# Designing a minibinder for an Aliidongia PqqD family chaperone

The target is the HPr-rel-A system PqqD family peptide chaperone from Aliidongia.

Target sequence: MGEKPLLRLESPDRFSWRHWDGEFVFFDELSGETRLLHGWAGAVFELIAERQPIDMERLTNELAAAANLPLDDDLRMAVREAVDTLKSFVLIGDAAE

Starting minibinder: MEEIVREILAILRSRGFEVREEGVRVSPNTIVFDIPRGSPEAQFRVMERIKEVARGFPEVQVIQLRLVPRQ

Backbone model:
């Protein structure tokens, strides 16, 4: 079986947040900082929140279907960039199970 | 990118945040605004206004308010 890390929301108790149609505002209780997720970052986060645990391939497929976009390398790159961004803010991480 | 930064600075200032252009950092998909202080509720409220502006700039994925020490 391939090594396909599953994505999951990270540390939900750390953040206070609000949600509007794929846009998220998070207040980080530890740093006191606030982030608005917009565009691809918001769309990707929303799908992970709904579908976790989910791997990159399925996430990309579902996003293509939901956004009515072709499943191509441009989409794969956009999703990878968004996932990396979300990981850098400790909003998502890899699940063991 | 300069246009969205200008619009957000105006929103922040209208809401009483002391922000300076020197405290703005721009990367390909992220814009960070340094603010000296702000309660969680004040930050959420101003972000509701900022999201309206962000909808006109789909290339921006993250807008962050970062708390910095007062000087």
């Amino acid at each position: 079986m391939g090594e396909k890390p599953l994505l999951r929301l990270e540390s939900p108790d750390r953040f206070s947040w609000r949600h509007w149609d794929g846009e998220f505002v998070f207040f980080d209780e530890l740093s006191g900082e606030t982030r608005l997720l917009h565009g691809w970052a918001g769309a990707v986060f929303e799908l992970i929140a709904e579908r976790q645990p989910i791997d990159m391939e399925r996430l990309t497929n579902e996003l293509a279907a939901a956004a009515n976009l072709p499943l191509d390398d441009d989409l794969r790159m956009a999703v990878r960039e968004a996932v990396d961004t979300l990981k850098s803010f400790v909003l998502i991480g890899d699940a063991a199970e | 990118m300069e246009e969205i930064v200008r619009e957000i600075l105006a929103i922040l200032r209208s809401r009483g945040f002391e922000v300076r252009e020197e405290g703005v950092r721009v990367s390909p998909n992220t814009i960070v605004f340094d603010i000296p202080r702000g309660s969680p509720e004040a930050q959420f409220r101003v972000m509701e206004r900022i999201k309206e502006v962000a909808r006109g700039f789909p290339e921006v994925q993250v807008i962050q308010l970062r708390l910095v020490p007062r000087q």

Every structure and binding outcome described here is computed, not measured.

## The second helix and the target's strands

The first step combines M47R, F57M and L65V. The binder's Met47 lies against target Val25, Thr34, Arg35 and Leu36, its Phe57 grazes target His38, and its Leu65 shares a backbone hydrogen bond with target Thr34. The variant scores far below the starting design and yields no reliable complex. Placing a charge on that largely nonpolar patch may be the trouble.

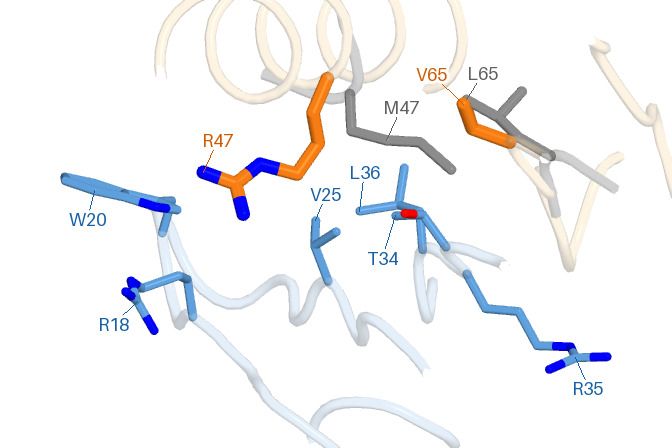
M47R and L65V near target Val25, Thr34 and Leu36, with old side chains gray, new ones orange and target residues blue. Here and below, any dashes link polar atoms that lie close in one sampled model; only those that persist from model to model count as bonds in the text.

Next, M47Q replaces the same methionine, while K51A shortens a lysine resting on target Trp20 and Leu36. This design is expected to be a stronger binder and becomes the current lead. Gln47 keeps the Val25 contact and adds a hydrogen bond to Thr34, while Ala51 still touches Leu36. A neutral amide may suit this partly polar spot, though removing the lysine could matter as much.

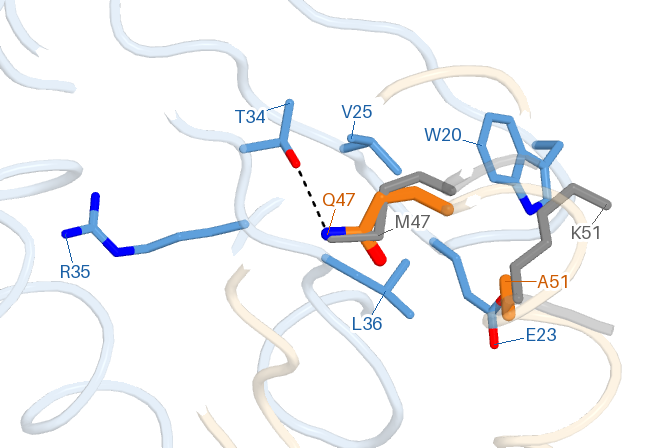
M47Q and K51A beside target Trp20, Val25, Thr34 and Leu36.

E48S, I50L, A51L and R55Q come together. On the target, Glu48 leans on Trp20, Ile50 brushes Leu36, Ala51 sits against Leu36, and Arg55 forms a salt bridge with Glu23. A much weaker binder is expected, with no dependable placement. Crowding at position 51 and loss of the charge pair are both plausible causes.

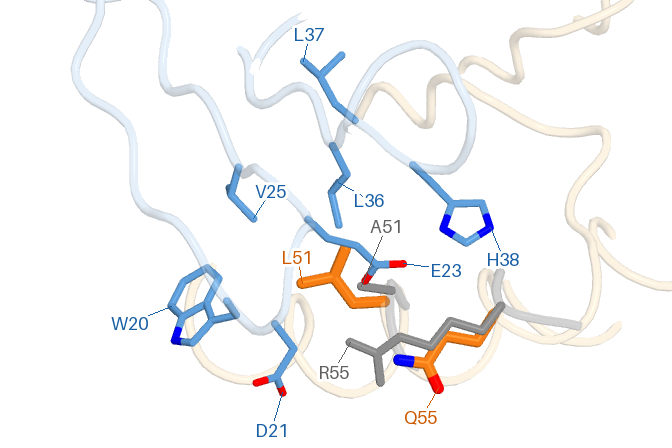
A51L and R55Q near target Trp20, Glu23 and Leu36.

Q47R and Q64R exchange two glutamines, the first contacting target Val25 and Thr34, the second hydrogen bonding to target Glu33 and Arg35. The pair scores far below the current lead, and its binding mode is uncertain. Both arginines would sit near the target's Arg35, so repulsion is a possibility.

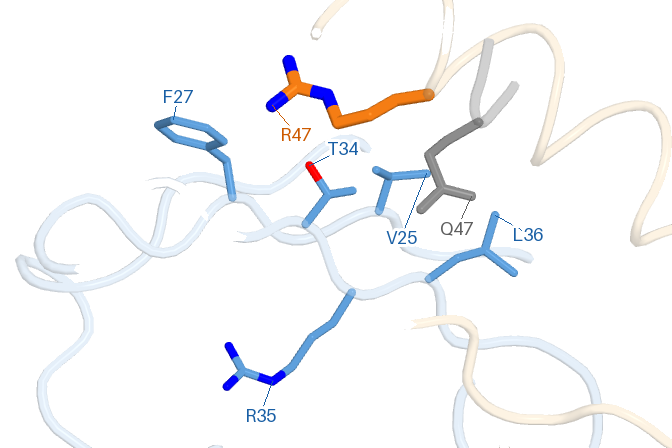
Q47R among target Val25, Thr34, Arg35 and Leu36.

The next step brings A54I, R55L and L67Y. Ala54 touches target His38 and bonds to it through the backbone, Arg55 pairs with target Glu23, and Leu67 meets target Gly32 and Glu33. The result is expected to bind much more weakly and cannot be placed reliably. Branched isoleucine may fit poorly against His38, and leucine cannot form a salt bridge.

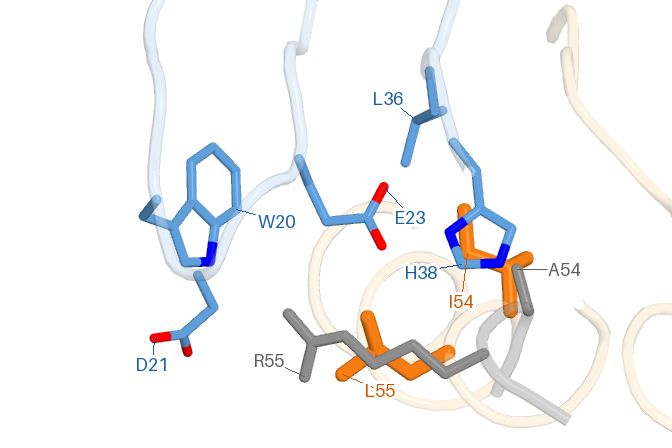
A54I and R55L near target Glu23, Leu36 and His38.

F44Q arrives with I50L, L65I and L67F. Phe44 spreads across target Ser16, Trp17, Arg18, Val25 and Phe27, while the other three lie by target Leu36, Thr34 and Gly32, respectively. This combination falls far below the current lead, with no credible complex. I suspect the loss of the broad aromatic ring, although the step does not isolate it.

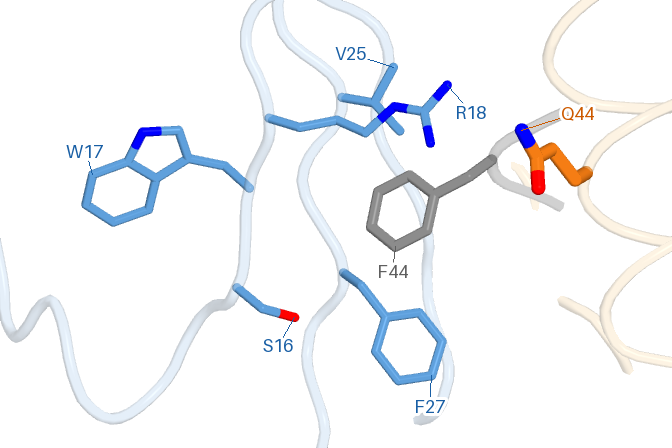
F44Q over target Ser16, Trp17, Arg18, Val25 and Phe27.

E48N and R55K alter the residues facing target Trp20 and Glu23, respectively. The expectation is a far weaker binder, without a settled position. Lysine keeps the charge, so arginine's reach may matter, or asparagine may cover the tryptophan poorly.

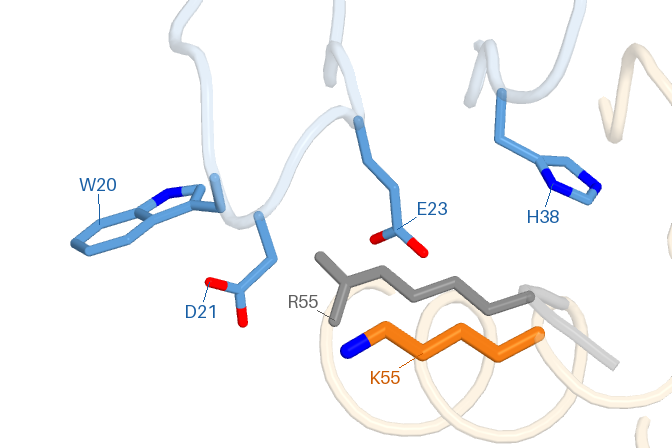
R55K near target Trp20, Asp21 and Glu23.

## The pairing strand and nearby loops

Q61V and Q64S remove two amides. Gln61 hydrogen bonds to the backbone of target His38 and Ala41, and Gln64 to target Glu33 and Arg35. The variant scores below the current lead. Val61 keeps the His38 backbone bond but merely touches Ala41, and Ser64 hardly reaches the target. The binder's Asn29 and Val62 also lose contacts with target Glu81 and Arg35. The lost hydrogen bonds probably contribute.

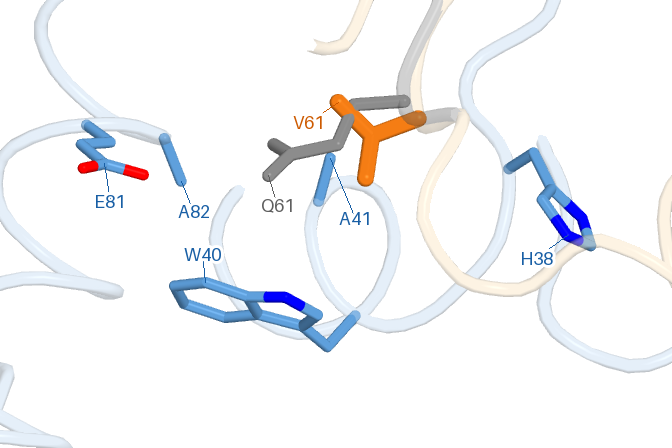
Q61V beside target His38, Trp40 and Ala41.

N29H changes the asparagine bonded to target Glu81, while A54R and F57M change two residues bonded through their backbones to target His38. This design is expected to be a much weaker binder. Arg54 touches Leu36 and bonds to His38, and the binder's Val62 gains target Leu37, but His29 and Met57 only skim their partners. The gains apparently fail to offset the lost bonds.

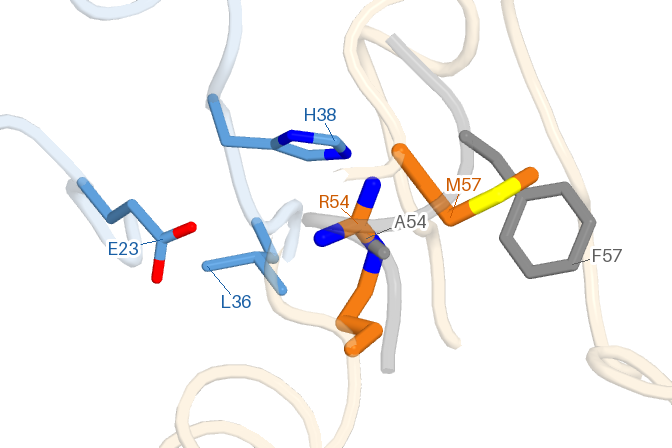
A54R and F57M near target Glu23, Leu36 and His38.

Q47F and A54T enlarge the residues at target Val25 and Thr34 and at target His38, respectively. Together they score below the current lead. Phe47 covers the patch methionine once did, and Thr54 adds Leu36. However, the hydrogen bond from position 47 is gone, as are the binder's Gln43 bond to the Thr34 backbone and its Val62 contact with target Arg35. Extra bulk may disturb the neighbours' fit.

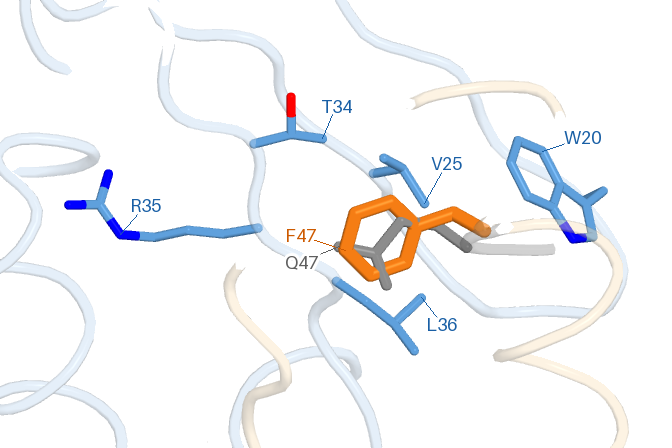
Q47F against target Val25, Thr34, Arg35 and Leu36.

V62T, Q64R and R66I all lie on the binder's third strand. Val62 rests on target Arg35 and Phe89, Gln64 bonds to target Glu33 and Arg35, and Arg66 lies along Glu33. The variant scores far below the current lead and gives no trustworthy complex. A hydroxyl beside Phe89 or a positive charge beside Arg35 could each be costly.

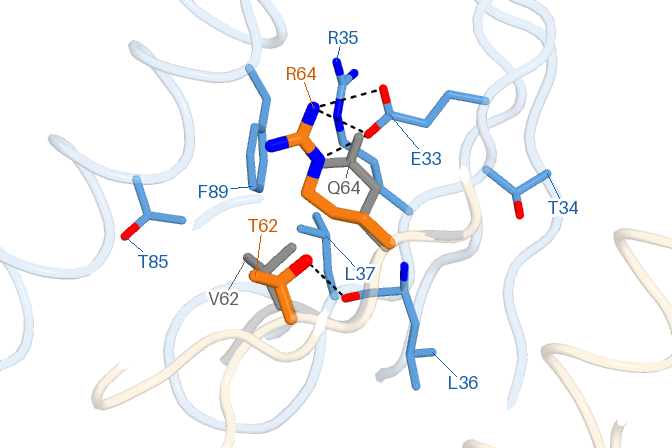
Q64R and V62T near target Glu33, Arg35 and Phe89.

The following step joins R15E, N29R, P40K and Q61N. Arg15 has no lasting target contact. On the target, Asn29 bonds to Glu81, Pro40 touches Phe27, and Gln61 bonds to His38 and Ala41. A stronger binder is expected, and all four mutations enter the current lead. Arg29 forms a salt bridge with Glu81. Lys40 keeps Phe27, bonds to target Ser16 and pairs with target Glu29, while Asn61 reaches the backbone of target Trp40. Glu15 stays clear of the interface. The new charge pairs plausibly help, even though the bridge from binder Arg55 to target Glu23 drops out of this model.

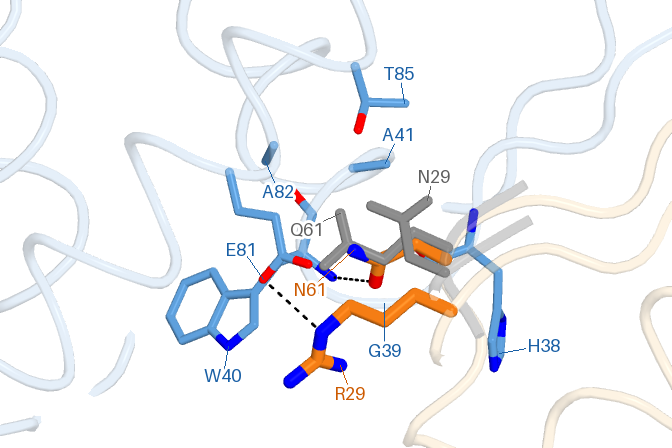
Q61N and N29R near target His38, Trp40, Ala41 and Glu81.

## The rim and the second helix

R6E and E48K reverse two charges. Arg6 has no persistent target contact, and Glu48 lies on target Trp20. The variant scores about level with the current lead and is not kept. Glu6 makes no steady contact and Lys48 still covers Trp20, suggesting that side-chain length matters more there than charge.

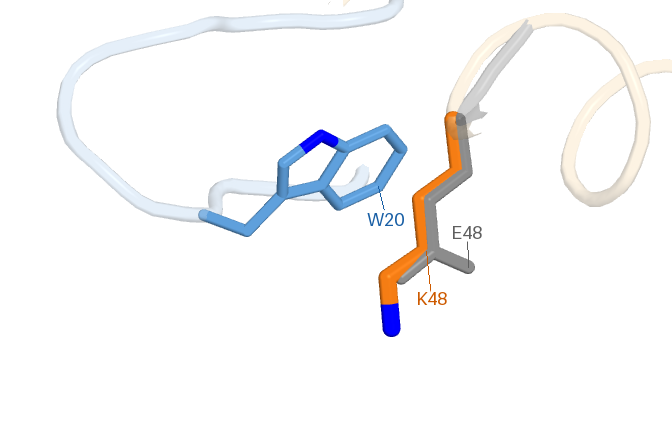
E48K beside target Trp20.

I11V and E59R change residues without steady target contacts, and L67K replaces the leucine against target Gly32 and Glu33. This design scores above the current lead and takes its place. Lys67 preserves both contacts and the backbone bond to Glu33, while Val11 and Arg59 gain no stable partner. The contacts do not explain the improvement, though a positive charge near Glu33 might help.

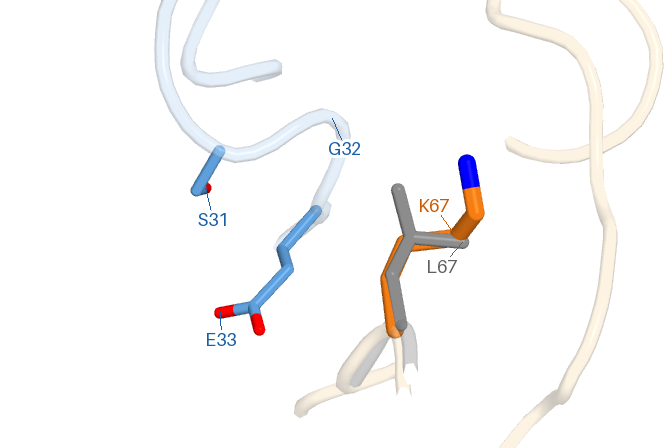
L67K beside target Ser31, Gly32 and Glu33.

Q47R and K67L change the glutamine at target Val25 and Thr34 and the lysine at target Gly32 and Glu33. The design is expected to be a far weaker binder, with no reliable placement. Earlier leads tolerated Leu67, whereas every variant carrying Arg47 has scored far lower, so the arginine is the likelier cause.

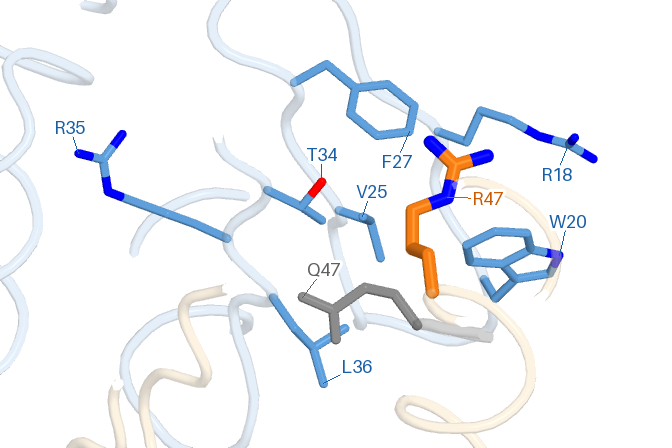
Q47R near target Val25, Thr34, Arg35 and Leu36.

R29I replaces the arginine paired with target Glu81, and P58A replaces a proline that lightly touches target His38 and Gly39. The variant scores below the current lead. Ile29 still touches Glu81 but cannot pair with its charge, and Ala58 only grazes His38. The binder's Glu41 and Phe57 also lose their links to target Arg18 and His38. The missing salt bridges or a looser loop may be responsible.

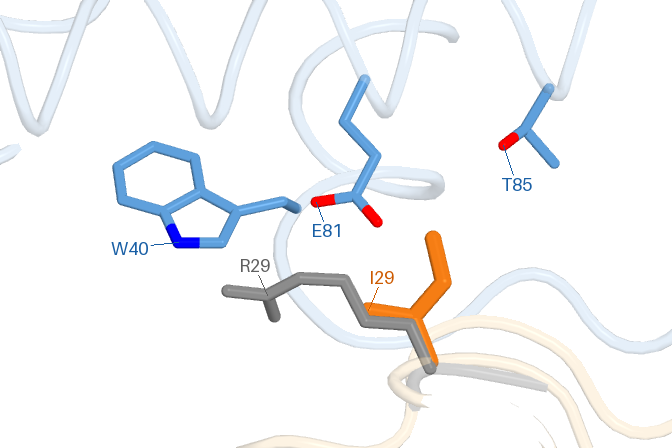
R29I near target Trp40, Glu81 and Thr85.

## What the target wants from a binder

The best design carries I11V, R15E, N29R, P40K, M47Q, K51A, E59R, Q61N and L67K. It scores far above the starting design, and its interface is predicted with confidence.

Final sequence: MEEIVREILAVLRSEGFEVREEGVRVSPRTIVFDIPRGSKEAQFRVQERIAEVARGFPRVNVIQLRKVPRQ

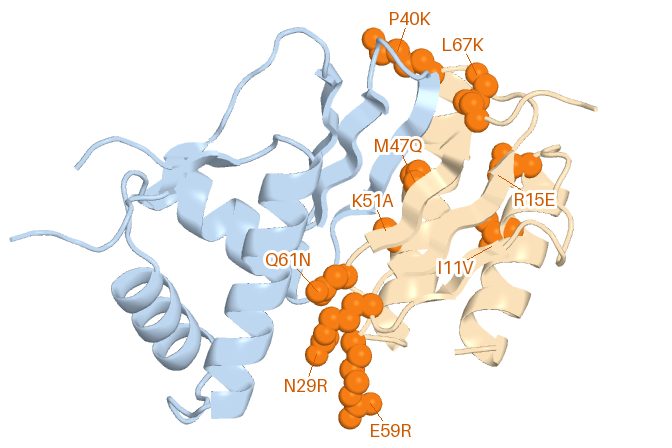
The final complex, with the target pale blue, the binder pale orange and side chains that differ from the start as orange spheres.

The predictions favor a binder that joins the target's sheet and lays a helix across it. Binder Asn61, Ile63 and Leu65 make backbone bonds to target His38, Leu36 and Thr34. Along that strand, nonpolar Val62 suits target Phe89, and neutral Gln64 suits target Glu33 and Arg35.

On the helix, the favored residues are aromatic Phe44 over target Val25 and Phe27, glutamines at 43 and 47 for target Thr34, a long side chain at 48 on target Trp20, and alanines at 51 and 54. Around the edge, binder Arg29, Lys40, Glu41 and Arg55 pair with target Glu81, Glu29, Arg18 and Glu23, respectively, and Lys67 lies beside target Glu33.

The models argue against arginine at 47 or 64, larger residues at 54, replacing Arg55, and stripping hydrogen-bonding groups from 29, 61 and 64. Because every step changes several residues, these preferences for individual positions remain inferences.